Engineer: The target is a bacterial DUF3850 domain-containing protein, with this sequence: MKHHDLKTWPPYFQDVMTGVKSFELRENDRDFAVGDTLCLREWDPQVSQYTMRAVTRRVVYVLPGGAFGLASTHVILGLGSI

The starting nanobody is: DVQLVESGGGLVQPGGSLRLSCAYSGSLSFYYQVDWYRQAPGKERELVAGIYRSPSSGADSTNYADSVKGRFTISRDSAKNTVYLQMNSLKPEDTAVYYCNARNPLSDSGYDYWGQGTQVTVSS

Analyst: Every structure and binding outcome here is a computer prediction, not a measurement.

Engineer: Numbering straight along each chain, the first design makes Gln33Leu in the nanobody's CDR1. What does the glutamine touch, and what happens?

Analyst: It has no reliable contacts, since the starting nanobody has no settled placement on the target. With leucine, predicted binding is stronger, and this becomes the current lead. Leu33 rests against the target's Trp9, Pro45 and Gln46. A nonpolar side chain probably suits the tryptophan and proline rings better than an amide does.

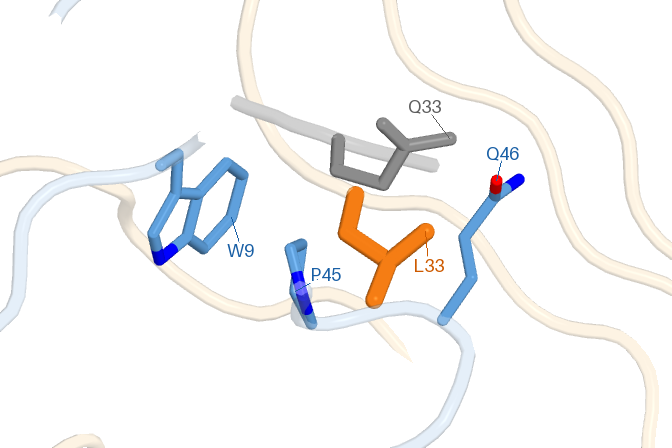
Gln33Leu beside target Trp9, Pro45 and Gln46, with the old side chain gray, the new one orange and target residues blue. Dashes in these pictures mark polar contacts in a single prediction; some don't hold up in repeat predictions, and the text doesn't count them.

Engineer: What about Arg103Asn with Tyr111Arg, both in CDR3?

Analyst: Arg103 hydrogen-bonds to the backbone of target Pro45, while Tyr111 makes no lasting contact. Predicted binding is far weaker than the lead's, and the nanobody has no dependable pose. Either replacement could be responsible, and the contacts don't show which.

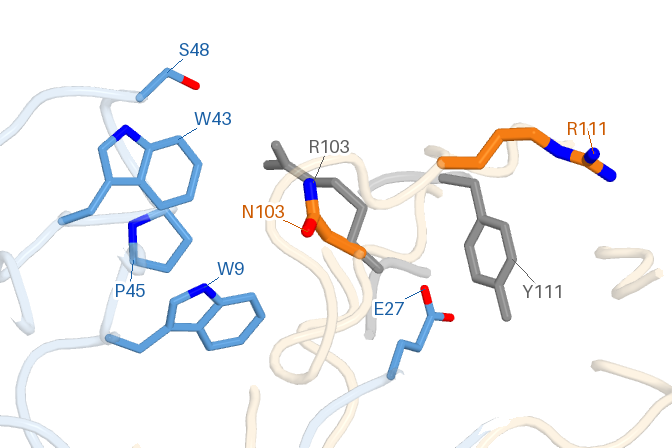
Arg103Asn and Tyr111Arg with target Trp9, Glu27, Trp43, Pro45 and Ser48.

Engineer: And Leu106Asp with Tyr111Trp?

Analyst: Leu106, in CDR3, lies against target Leu25 and forms a backbone-to-backbone hydrogen bond with Glu27. Tyr111 is again out of steady contact. The pair greatly weakens predicted binding, leaving no clear placement. Aspartate may be repelled by Glu27, though the bulky tryptophan could also be at fault.

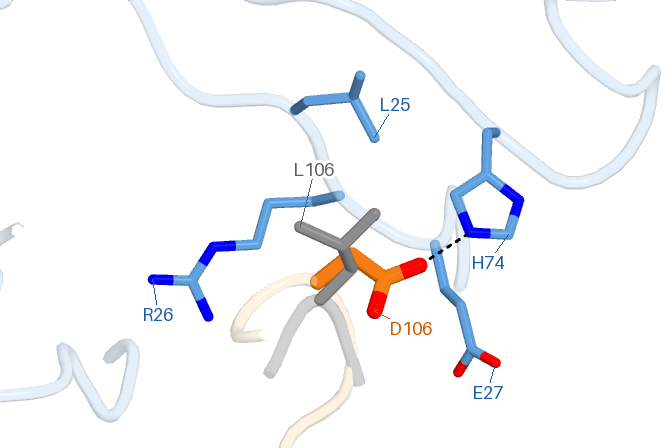
Leu106Asp near target Leu25, Arg26, Glu27 and His74.

Engineer: How does Ser56Leu in CDR2 fare alongside Asn104Leu in CDR3?

Analyst: Ser56 hydrogen-bonds to Asp15 on a target helix, and Asn104 grazes Trp9 and Glu27. Predicted binding is much weaker, with no reliable pose. Leucine's side chain cannot hydrogen-bond, so it may be a poor neighbor for either acidic residue.

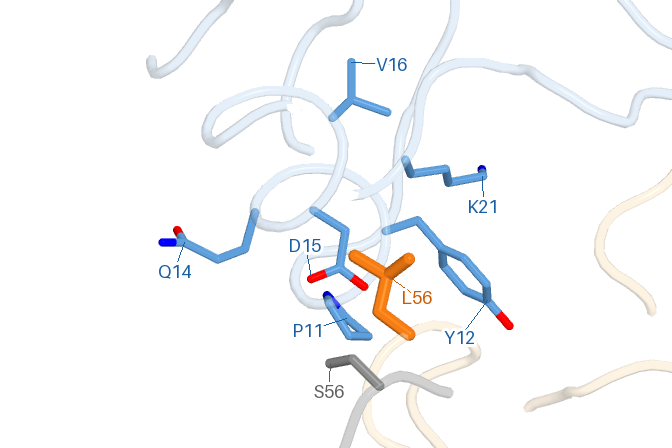
Ser56Leu, overlaid on the earlier design's pose, near target Pro11, Tyr12, Gln14, Asp15, Val16 and Lys21.

Engineer: What comes of Gly50Ser in CDR2 with Tyr111Thr?

Analyst: Gly50 only brushes target Gln46, and Tyr111 has no regular partner. Predicted binding is far stronger, so the new lead carries both replacements along with Leu33. Ser50 hydrogen-bonds to Gln46, and the nanobody's Leu106 now also contacts target Arg26. The added hydroxyl is a plausible reason, but Thr111, though still without steady contact, could help by influencing the loop's shape.

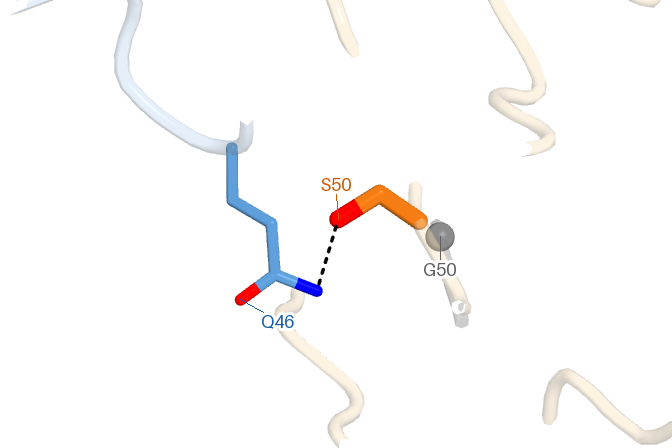
Gly50Ser beside target Gln46.

Engineer: Suppose CDR3 takes Pro105Tyr and Leu106Phe.

Analyst: Pro105 nestles against target Trp9 and Tyr12. Leu106 contacts Leu25 and Arg26 and has its backbone bond to Glu27. Predicted binding comes out far weaker. Tyr105 keeps proline's partners, reaches Thr8, and hydrogen-bonds to Glu24 and Arg26, while Phe106 adds His74. Yet the nanobody's Tyr52 loses contact with Trp9. Two large rings may shift the fit, or the loop may miss proline's rigidity. Added contacts need not make a better interface.

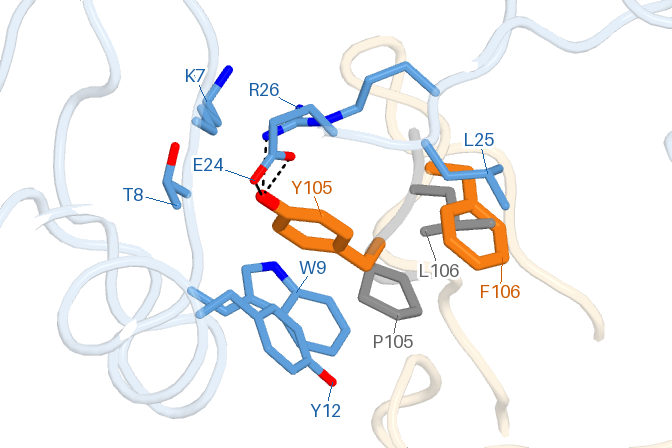
Pro105Tyr and Leu106Phe among target Lys7, Thr8, Trp9, Tyr12, Glu24, Leu25 and Arg26.

Engineer: What does Tyr52Ser do on its own?

Analyst: This CDR2 tyrosine lies against target Trp9, Pro11 and Gln46. Serine makes predicted binding much weaker. Ser52 holds no steady contact, the nanobody's Ser54 leaves Pro11, and its framework Ser61 loses its hydrogen bonds to Gln46. Position 52 probably needs enough bulk to fill this space and keep its neighbors seated.

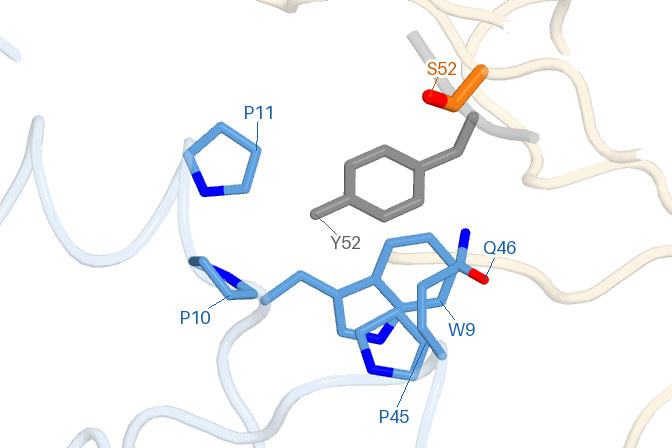
Tyr52Ser near target Trp9, Pro10, Pro11, Pro45 and Gln46.

Engineer: And Ser50Gln together with Asn104Asp?

Analyst: In the current lead, Ser50 hydrogen-bonds to target Gln46 and Asn104 to Glu27. The result is far weaker predicted binding. Gln50 still bonds to Gln46, but the nanobody's Tyr52 loses contact with that residue and Ser61 loses its backbone bond to it, which suggests crowding. Asp104 gives up the Glu27 bond and only skims Trp9, plausibly because two carboxylates repel.

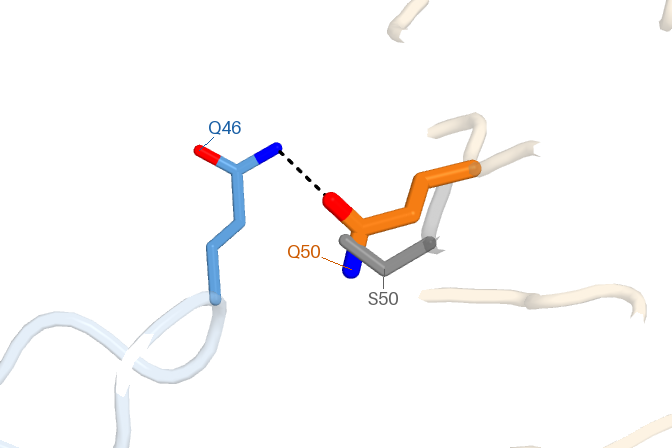
Ser50Gln beside target Gln46.

Engineer: How about Leu33Ile with Ser107Glu?

Analyst: Leu33 sits on target Trp9 and Pro45, and Ser107, in CDR3, touches and hydrogen-bonds to Glu27. Predicted binding weakens sharply, and no clear pose emerges. Glutamate would put a negative charge beside Glu27, although isoleucine's branching near the backbone might also spoil the fit.

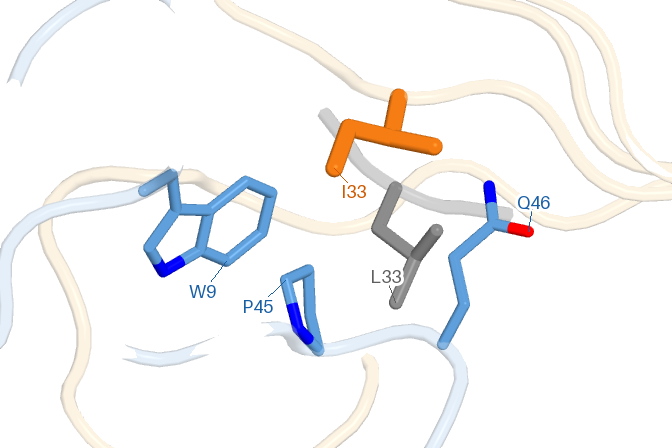
Leu33Ile near target Trp9, Pro45 and Gln46.

Engineer: What if Leu33Gln and Ser50Gly restore those two starting residues?

Analyst: That removes the leucine lying on target Trp9 and Pro45 and the serine bonded to Gln46. Predicted binding is much weaker than the lead's. Gln33 contacts Trp9 and Gln46 but not Pro45, and Gly50 hardly reaches Gln46. The nanobody's Asp35 and Asn63 bond to Gln46 instead, while Tyr52 loses both Trp9 and Gln46. Since Thr111 remains, it cannot account for the lead's advantage by itself.

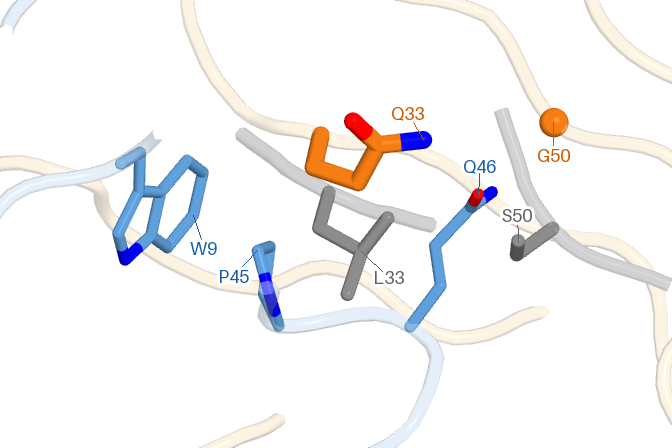
Leu33Gln and Ser50Gly with target Trp9, Pro45 and Gln46.

Engineer: What happens with Pro105Lys and Leu106Tyr?

Analyst: Pro105 rests on target Trp9 and Tyr12, and Leu106 on Leu25 and Arg26, with its backbone bonded to Glu27. This design has far weaker predicted binding and no settled placement. Like the earlier pair here, it removes the proline and puts an aromatic ring at 106, so either feature could be the problem.

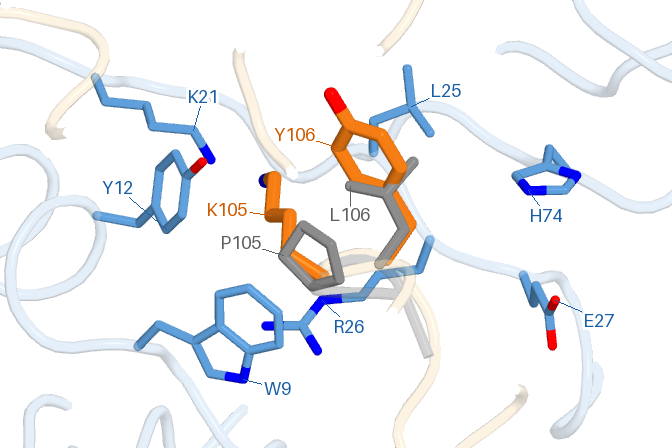
Pro105Lys and Leu106Tyr near target Trp9, Tyr12, Lys21, Leu25, Arg26, Glu27 and His74.

Engineer: And Asp108Arg alone, in CDR3?

Analyst: Asp108 touches target Leu6, hydrogen-bonds to the backbone of Lys7 and forms a salt bridge with Arg30, though it also sits near the like-charged Asp29. With arginine, predicted binding is far weaker and the pose becomes uncertain. Losing the bridge and bringing a large positive group toward Arg30 probably outweighs any relief near Asp29.

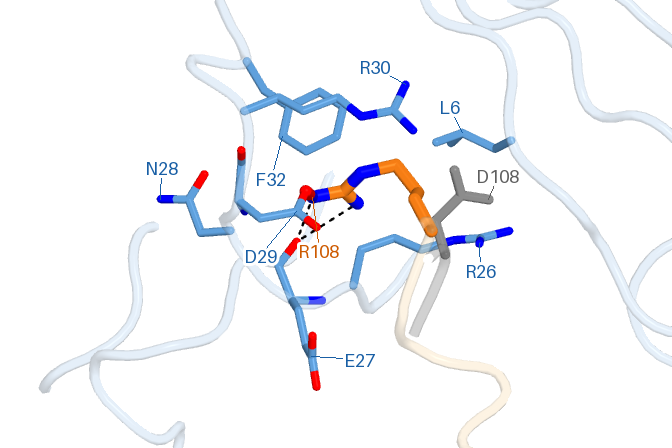
Asp108Arg among target Leu6, Arg26, Glu27, Asn28, Asp29, Arg30 and Phe32.

Engineer: How does the combination of Tyr52Met and Arg103Glu do?

Analyst: Tyr52 contacts target Trp9, Pro11 and Gln46, and Arg103 bonds to the backbone of Pro45. Predicted binding is stronger, and both replacements join the current lead. Met52 keeps tyrosine's partners and adds Pro45, while Glu103 lies against Trp9. Flexible, nonpolar methionine may mold to this patch better, though the credit cannot be divided. Arginine's bond to Pro45 appears dispensable.

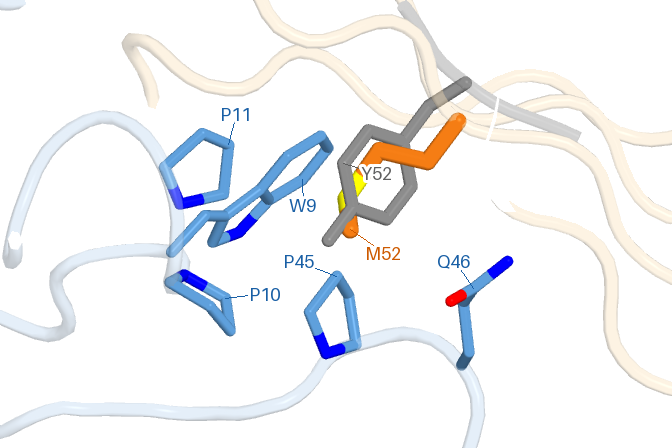
Tyr52Met with target Trp9, Pro10, Pro11, Pro45 and Gln46.

Engineer: What does Ser107Arg do to that lead?

Analyst: Ser107 touches target Glu27 and hydrogen-bonds to it. Arginine gives weaker predicted binding, even though it forms a salt bridge with Glu27 and the nanobody's Asp108 gains one with Arg26. The contacts don't explain this. Perhaps a short hydroxyl is cheaper to hold in place than a long charged chain.

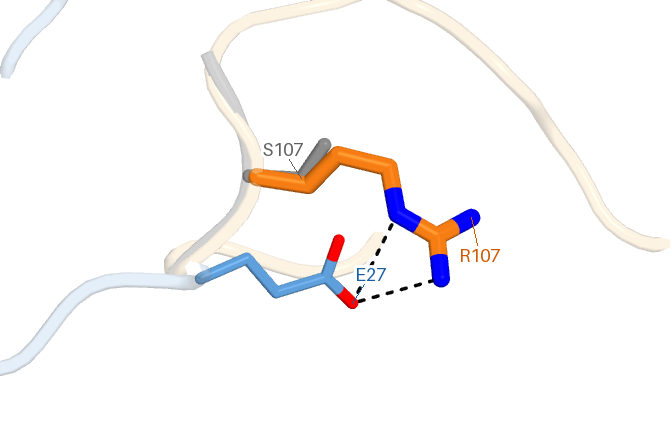
Ser107Arg beside target Glu27.

Engineer: And Leu106Ser with Ser109Lys?

Analyst: Leu106 contacts target Leu25 and Arg26 and bonds through its backbone to Glu27. Ser109, also in CDR3, has no consistent partner. Predicted binding is essentially unchanged, so the lead stays. Ser106 keeps leucine's contacts and adds a hydrogen bond to His74. Lys109 just brushes Glu27, and the nanobody's Thr111 now bonds to that glutamate. The backbone at 106 may matter more than a greasy side chain, unless the new bonds offset a loss.

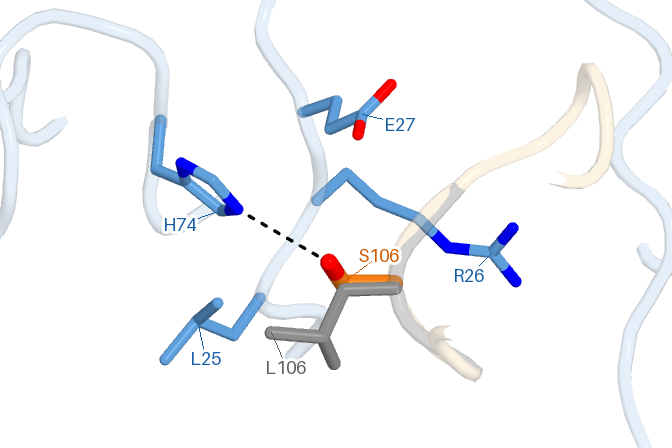
Leu106Ser near target Leu25, Arg26, Glu27 and His74.

Engineer: What about Tyr31Leu in CDR1?

Analyst: Tyr31 makes only glancing contact with target Trp9 and Tyr12. With leucine, predicted binding is far weaker and there is no trustworthy pose. Such light contacts don't account for the size of the loss. The ring may instead support the nanobody's own loops.

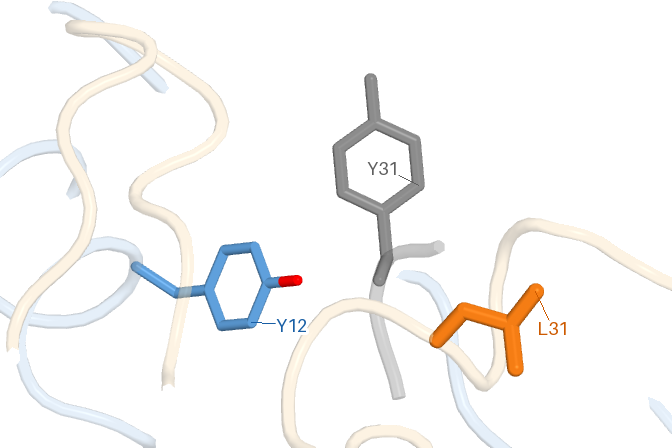
Tyr31Leu near target Tyr12.

Engineer: Which design is best overall?

Analyst: The one carrying Gln33Leu, Gly50Ser, Tyr52Met, Arg103Glu and Tyr111Thr. Its predicted binding is far stronger than the start's, with moderate confidence in the modelled interface. Its sequence is: DVQLVESGGGLVQPGGSLRLSCAYSGSLSFYYLVDWYRQAPGKERELVASIMRSPSSGADSTNYADSVKGRFTISRDSAKNTVYLQMNSLKPEDTAVYYCNAENPLSDSGTDYWGQGTQVTVSS

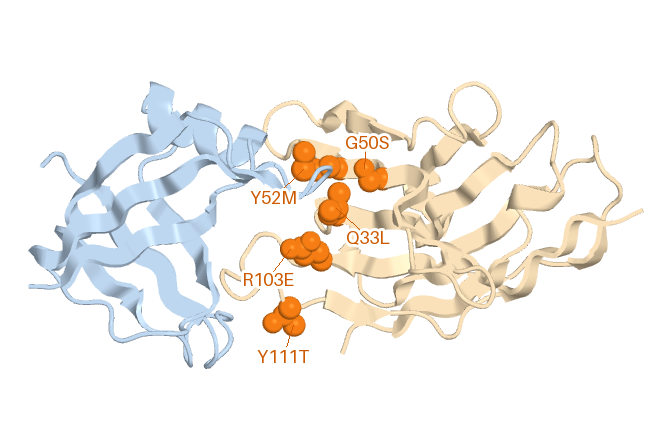
The whole final complex, with the target pale blue, the nanobody pale orange and side chains that differ from the start as orange spheres.

Engineer: So what does this target want from a binder?

Analyst: The predictions favor nonpolar cover for the target's Trp9, Pro11, Tyr12 and Pro45, supplied by the nanobody's Leu33, Met52, Pro55 and Pro105, with Glu103 also against Trp9. Around that patch they favor small hydrogen-bonding side chains: Ser50 and Ser61 for target Gln46, Ser56 for Asp15, and Asn104 and Ser107 for Glu27. Position 106 pairs its backbone with Glu27 and appears to accept leucine or serine, while an acidic residue at 108 meets Arg30.

They argue against a tiny side chain at 52, arginine at 107 or 108, and leucine in place of Tyr31. Less certainly, because these changes come in pairs, they disfavor acidic residues facing Glu27 at 104, 106 or 107, leucine at 56 or 104, a long side chain at 50, aromatic rings at 106, and the loss of Pro105.